Editing a minibinder against an ArsR family regulatory protein

The target is an ArsR family regulatory protein from Thermosyntropha, or possibly one domain of it.

Target sequence: MEIVQVLRTLGDKSRLRIVNILREGHLSVGEIEHILELTQSNVSKHLSKLKAAGIINQERRAQWIYYGLNNAIMDKYPLLRELLEKELDKIETCRQDLKKLREYRQRRKLSLET

Starting binder: MTALERYLAFYGLTRESFAREMRRYRRENGEGDLREVDPQDVYNFFAKVAARQGIEPFPISEEQLEAALAFLRSQ

Here is the predicted structure of the unmutated complex.
Amino acid sequence: MEIVQVLRTLGDKSRLRIVNILREGHLSVGEIEHILELTQSNVSKHLSKLKAAGIINQERRAQWIYYGLNNAIMDKYPLLRELLEKELDKIETCRQDLKKLREYRQRRKLSLET
Amino acid sequence: MTALERYLAFYGLTRESFAREMRRYRRENGEGDLREVDPQDVYNFFAKVAARQGIEPFPISEEQLEAALAFLRSQ
Repeated sequence: MEIVQVLRTLGDKSRLRIVNILREGHLSVGEIEHILELTQSNVSKHLSKLKAAGIINQERRAQWIYYGLNNAIMDKYPLLRELLEKELDKIETCRQDLKKLREYRQRRKLSLET
Repeated sequence: MTALERYLAFYGLTRESFAREMRRYRRENGEGDLREVDPQDVYNFFAKVAARQGIEPFPISEEQLEAALAFLRSQ
């Protein structure tokens, strides 16, 4: 049953951290590694599981792959939006991850301007 | 300058630092030696380097990719 697989897949700290930062836009594997301080093999394994469960999708830009939340599954199961929008903000680690993401994006904006 | 060196220069890397950083990156991920490197390993490495520098990764040509693989596998 699809919802059981989705819930089992989200029952992992690293996968919740990945999904949390992806709610603010698409990210590459390298960006996820950098922001969350996880290894490439660890991130790739988790992304594969999240993609297989339909929680994330991928977009190819030239040679690079970017990942984002799958809006279709978020619309199908409103519980997932509640989790992301209300429950993850209560978790210190998840708040810190979003702070790192926003700082990373600010730094990137400044690099483009120079 | 070689095709590989031109690509590495975008990131401030030399051939020597590229080999050193790729070894470190692969050891951190539990991978084998550099002779087993494939194109996806190269893409993943540069995606990480670009993210650390706060930039988008530069496109890599087929010539540059082949040169990178040949160089790494010779190390």

All structures and binding outcomes here are computed predictions, and none has been measured in an experiment.

What happens if the binder takes the edit A47D? A47, in its third helix, only grazes the target's G30 and W64. The mutant is a far better predicted binder and becomes the parent. D47 hydrogen-bonds to the target's S28 and the backbone of G30 while resting against G30 and W64, and the backbone of the binder's R52 gains a hydrogen bond to the target's R107. G30 lies near the start of a helix, where backbone NH groups are often free, so a short carboxylate probably supplies a partner that alanine cannot.

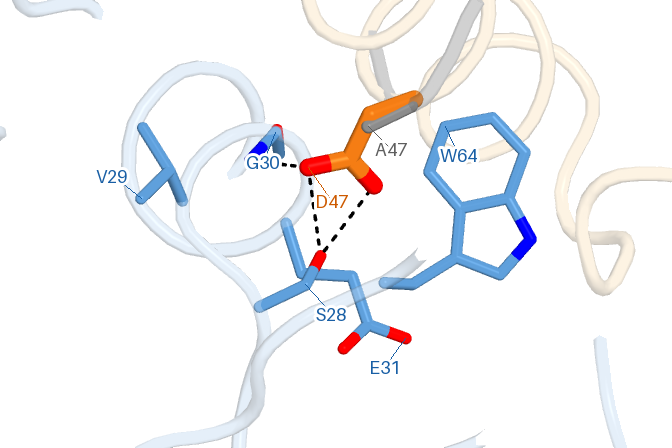
A47D, with the old side chain in gray, the new one in orange, and the target's S28, V29, G30, E31 and W64 in blue. Throughout, dashed lines are the polar contacts of just the one model drawn; the discussion ignores those that don't recur across predictions.

How does the binder respond to D47E together with N29D? D47 holds the contacts just described, while N29, in the second helix, lies against the target's Q40 and hydrogen-bonds to the backbone of Q40 and S41. The predicted effect is strongly negative, and the parent stays. The mutant has no reliable placement on the target. Glutamate may overreach the site, or D29 may miss the amide's ability to donate hydrogen bonds, but the pair cannot tell us which.

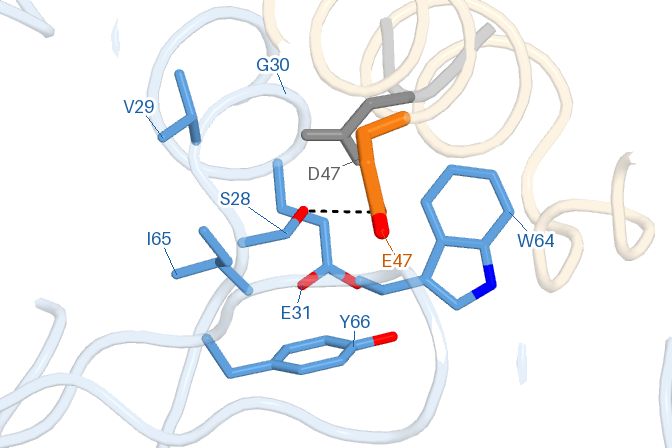
D47E beside the target's S28, V29, G30, E31 and W64.

What about E56Q, in the loop after the binder's third helix? E56 leans on the target's R108 and forms a salt bridge with it. Predicted binding is essentially unchanged, so the edit is dropped. Q56 still lies against R108 and now hydrogen-bonds to it, suggesting that a neutral polar partner serves about as well as a charged one.

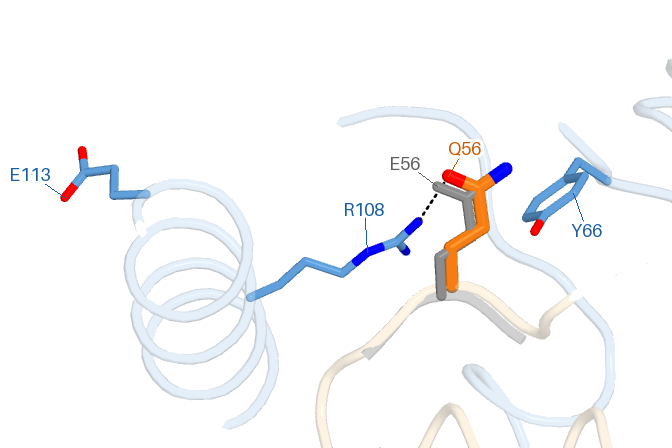
E56Q with the target's Y66, R108 and E113.

What does N44D do in the binder's third helix? N44 sits against the target's Q40. This edit is expected to hurt badly and is set aside. No dependable complex emerges to inspect. Since the two side chains are nearly the same size, the likely trouble is the new charge, perhaps because a carboxylate is costly to shield from water here.

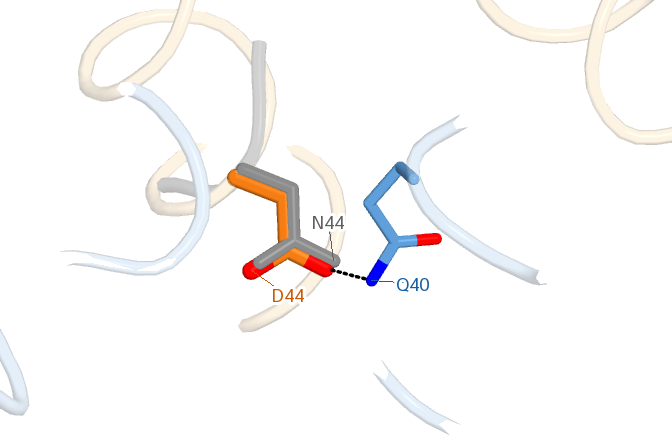
N44D next to the target's Q40.

Suppose the binder's loop takes both I55V and E56D? I55 only brushes the target's R108 and S111, and E56 has its salt bridge to R108. The predicted effect is neutral, and the parent is retained. V55 remains marginal and D56 keeps the bridge, although the binder's N29 no longer nestles against the target's Q40. This stretch of loop seems to tolerate shorter side chains.

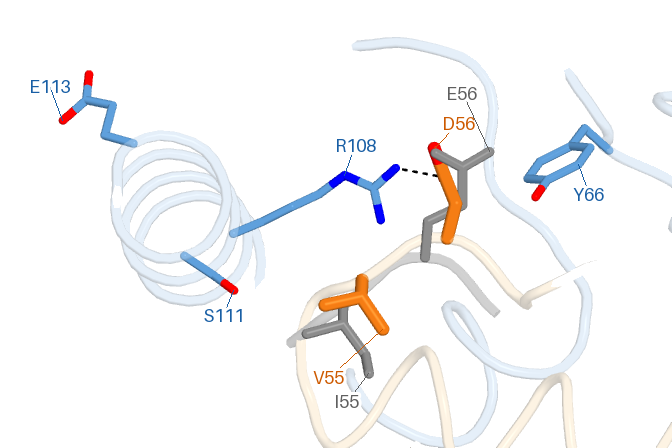
I55V and E56D near the target's Y66, R108, S111 and E113.

How does A51N fare? The binder's A51, in the third helix, rests on the target's E31. The mutant is a much poorer predicted binder and goes no further. Its position on the target is too uncertain to read contacts from. Plausibly the helix comes so close to the target here that there is little room beyond a methyl group.

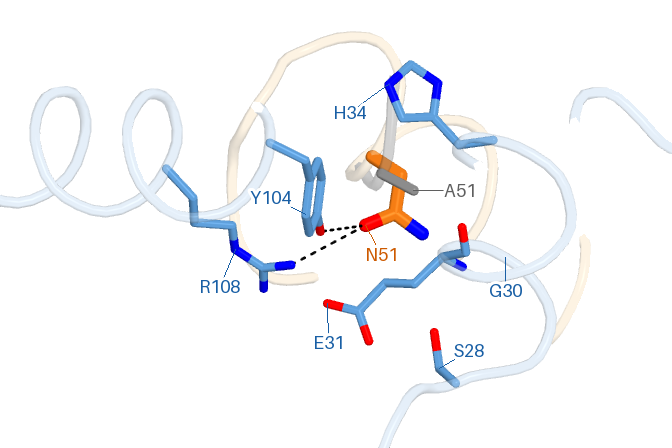
A51N among the target's S28, G30, E31, H34, Y104 and R108.

And I60R, farther along the binder's loop? I60 hydrogen-bonds to the target's Q63 through its backbone. The change is expected to hurt greatly, so isoleucine stays. The model finds no convincing arrangement of the two proteins, and the old contact does not explain why, since arginine has the same backbone. Perhaps the hydrophobic side chain holds the loop against the binder's own core.

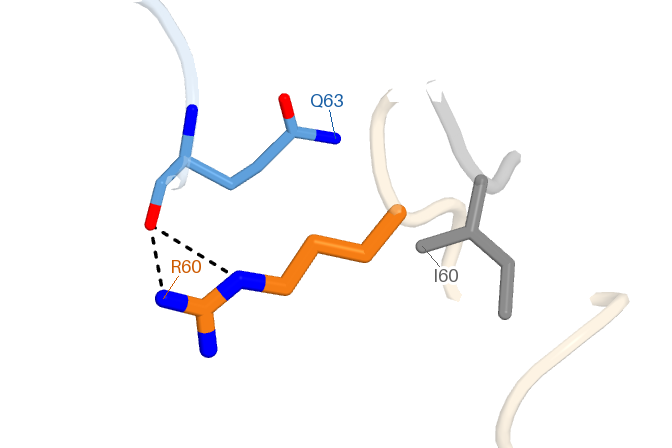
I60R alongside the target's Q63.

What comes of N44Y? In the parent, the binder's N44 still contacts just the target's Q40. The predicted effect is positive, and this mutant becomes the parent. Y44 lies against both V29 and Q40 of the target and hydrogen-bonds to its S44, while the binder's D47 adds a hydrogen bond to the backbone of V29. The ring probably covers nonpolar surface that asparagine cannot reach, without bringing a charge as aspartate does.

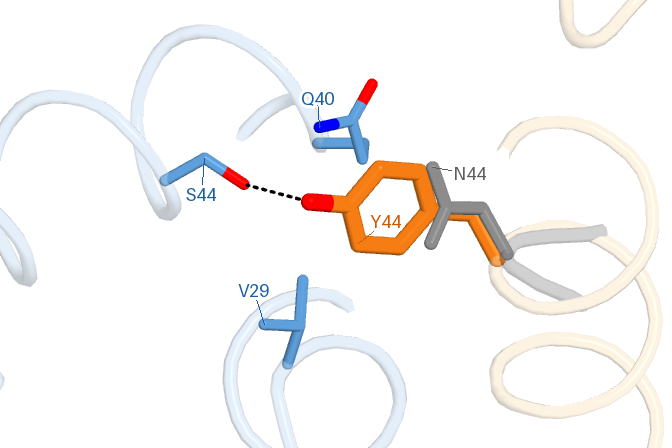
N44Y with the target's V29, Q40 and S44.

Where does Y25N lead? Y25, in the binder's second helix, lies across the target's E33 and Q40 and hydrogen-bonds to E33. It gives a far poorer predicted binder, and the parent stands. N25 makes no lasting contact with the target. The binder's Y44 switches its hydrogen bond from the target's S44 to E33, and the binder's D47 loses its bond to the V29 backbone and its close fit against G30. Asparagine is probably too short to span the gap, and its neighbors seem to shift as a result.

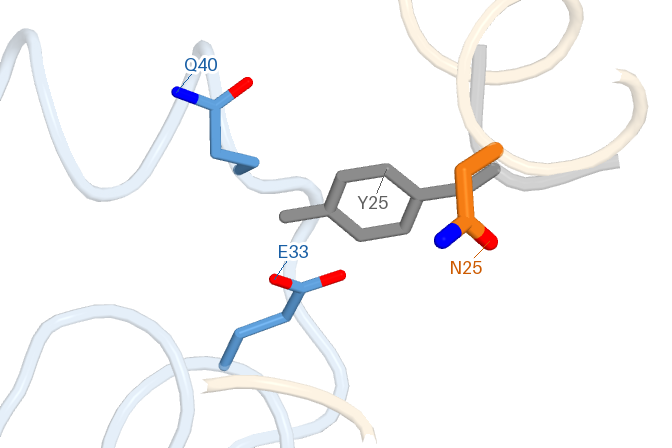
Y25N facing the target's E33 and Q40.

What should we expect from A51D? The binder's A51 now fits against both G30 and E31 of the target. The predicted effect is severely negative, and the edit is discarded. As with asparagine, no trustworthy binding arrangement appears. Crowding would account for both results, and aspartate may also be repelled by E31.

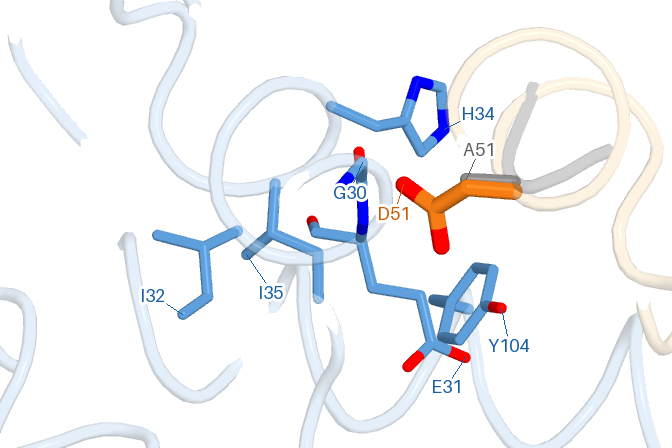
A51D laid onto the parent's pose, with the target's G30, E31, I32, H34, I35 and Y104.

What if N29Y is combined with D47T? The binder's N29 rests on the target's Q40 and hydrogen-bonds to the backbone of Q40 and S41, and to S41's side chain. The binder's D47 bonds to the target's S28 and the backbone of V29 and G30, and touches G30 and W64. Together the edits are expected to hurt considerably, and neither is kept. Y29 touches Q40 and S41 without hydrogen bonds, while T47 sits against S28 and W64 and retains only the bond to G30.

Elsewhere, the binder's Y25 lets go of the target's E33, its Y44 loses the bond to the target's S44, and its E28 comes close to the like-charged E33. New contacts from the binder's A51 to the target's H34 and from its E56 to the target's Y66 apparently do not compensate. The thinner hydrogen-bond network is a likely cause, though neither edit can be blamed alone.

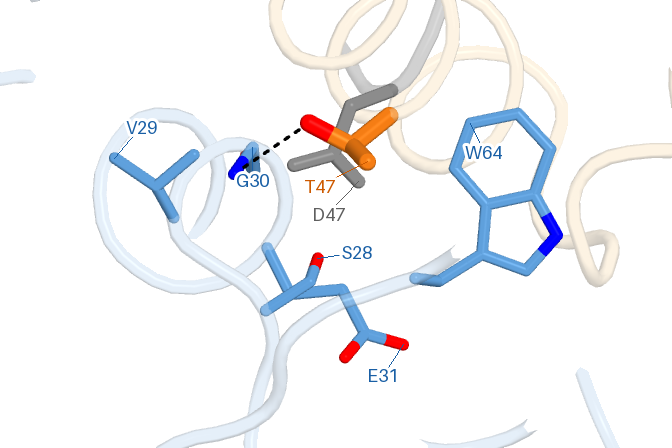
D47T beside the target's S28, V29, G30, E31 and W64.

What is the effect of Y44R? The binder's Y44 covers the target's V29 and Q40 and hydrogen-bonds to its S44. Here we get a much poorer predicted binder, so tyrosine remains. R44 touches only Q40, the binder's Y25 no longer lies against the target's E33, and its D47 loses the bond to the V29 backbone. Taken with aspartate and asparagine, this suggests that the position suits an uncharged side chain, preferably one broad enough to cover V29.

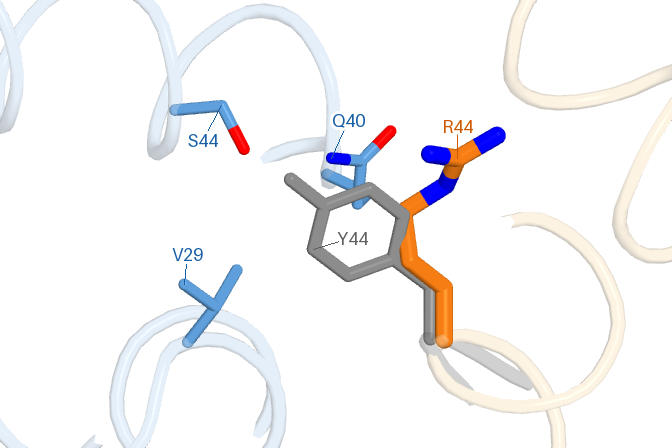
Y44R near the target's V29, Q40 and S44.

How do N29D and K48I work together? The binder's N29 has its hydrogen bonds to the target's Q40 and S41, while K48, in the third helix, lies against the target's E33 and H34 and forms a salt bridge with E33. The predicted effect is strongly unfavorable, and the parent is kept. D29 has no persistent contact, I48 sits against G30 and E33, and the binder's Y44 loses its bond to the target's S44. Both mutants containing N29D fare badly, which casts suspicion on it, but it never appears alone.

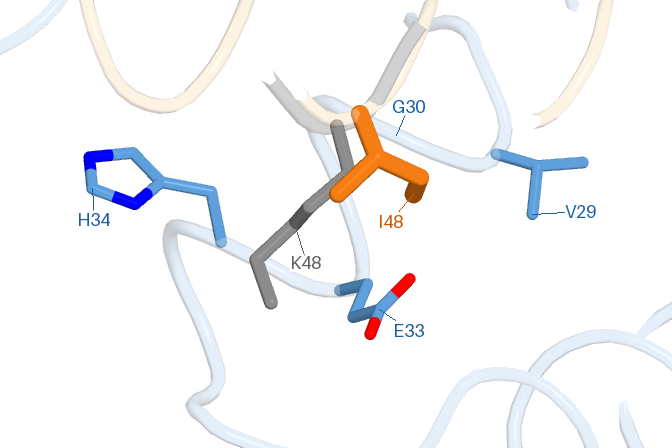
K48I with the target's V29, G30, E33 and H34.

What follows from P57G with F58W in the binder's loop? P57 rests on the target's W64, which F58 only skims. The pair is expected to hurt, though less than the previous one, and is not adopted. G57 hardly reaches W64, and W58 makes only glancing contact with Q63 and W64. The binder's P59 now meets W64 and its A51 meets the target's H34, but its E56 loses the salt bridge to R108 and its D47 the bond to V29. Glycine may loosen the loop, or tryptophan's bulk may displace it.

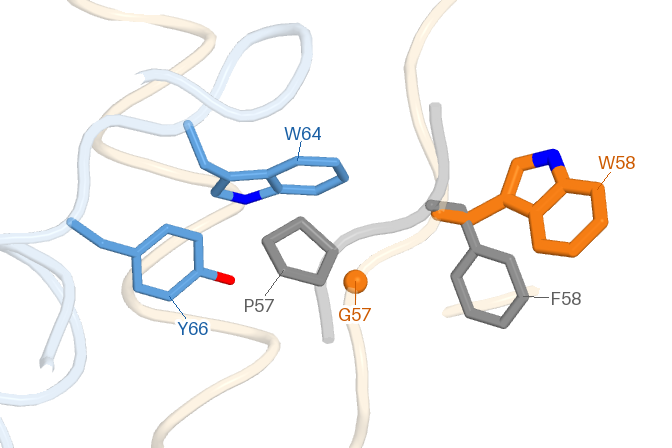
P57G and F58W by the target's W64 and Y66.

How about G54D, in the same loop? G54 passes lightly by the target's Y104, R107, R108 and S111. The mutant is about as good a predicted binder as the parent, which stays. D54 lies against R107 and forms a salt bridge with it, and its backbone hydrogen-bonds to S111. The binder's A51 gains contact with the target's H34, while its D47 loses the bond to V29. The gains and loss may cancel, and a salt bridge exposed to water is often worth little.

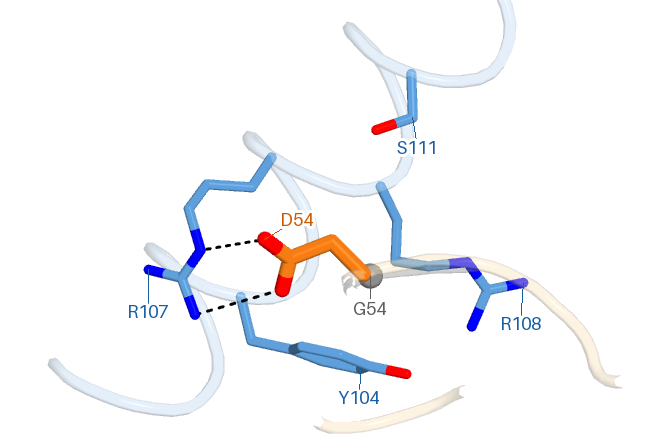
G54D among the target's Y104, R107, R108 and S111.

What do K48A and P59E do as a pair? The binder's K48 contacts the target's E33 and H34, with a salt bridge to E33, and its P59 only grazes the target's Q63 and W64. The result is a better predicted binder, and it becomes the parent. A48 scarcely reaches G30 and E33, E59 settles against the target's A62, and the binder's D47 gives up its bond to V29. These contacts do not readily explain the gain, and neither edit can take the credit alone. The salt bridge from position 48 does appear dispensable.

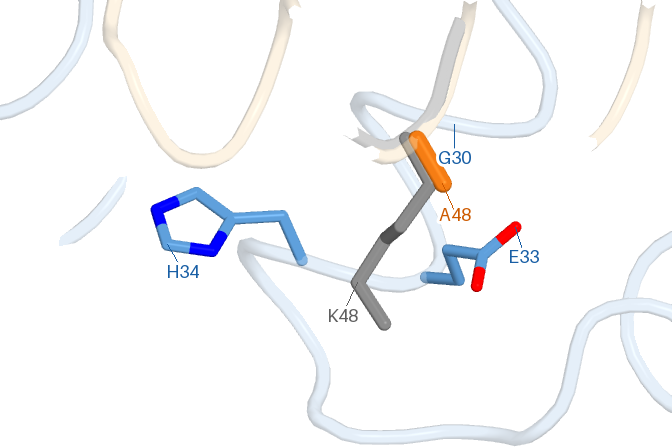
K48A with the target's G30, E33 and H34.

What happens with R52K and E59K? The backbone of the binder's R52 hydrogen-bonds to the target's R107, and its E59 rests on the target's A62. Predicted binding hardly moves, so the parent holds. K52 merely brushes the target's H34, and K59 its Q63. Unless the edits offset each other, neither old contact seems essential, nor does a negative charge at position 59.

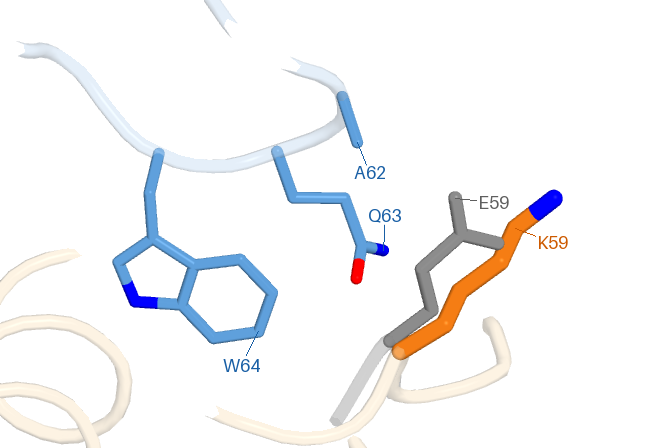
E59K near the target's A62, Q63 and W64.

The best design overall carries N44Y, A47D, K48A and P59E. It is a far better predicted binder than the starting design, and its interface is modelled with confidence.

Final binder: MTALERYLAFYGLTRESFAREMRRYRRENGEGDLREVDPQDVYYFFDAVAARQGIEPFEISEEQLEAALAFLRSQ

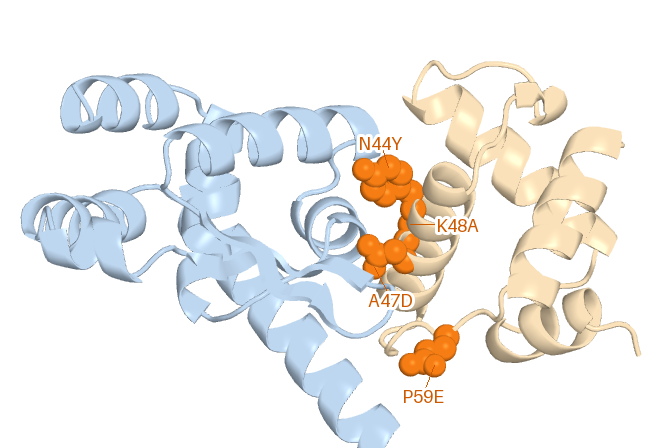
The whole final complex, with the target in pale blue, the binder in pale orange, and side chains that differ from the start as orange spheres.

So what does this target want from a binder? The predictions favor a close fit around its S28 to E33 and its Q40 and S41. On the binder's third helix, that means aspartate at 47 to hydrogen-bond with the target's S28 and G30 backbone, tyrosine at 44 to cover V29 and Q40, and a small alanine at 51 against G30 and E31. On the second helix, they favor tyrosine at 25 to reach the target's E33 and Q40, and probably asparagine at 29 to bond with Q40 and S41, although that position changes only in pairs. In the loop, they favor isoleucine at 60 and, less certainly, the original P57 and F58 beside the target's W64. The binder's A48 and E59 are favored as a pair, while its positions 52, 54, 55, 56 and 59 look tolerant of the changes tried.

The predictions disfavor a charge at binder position 44, larger polar residues at 51, a short side chain at 25, arginine at 60, and paired changes that disturb the hydrogen bonds of 29 and 47. They give little reward for salt bridges to the target's R107 and R108, and more for shape and well-placed hydrogen bonds at the center of the interface.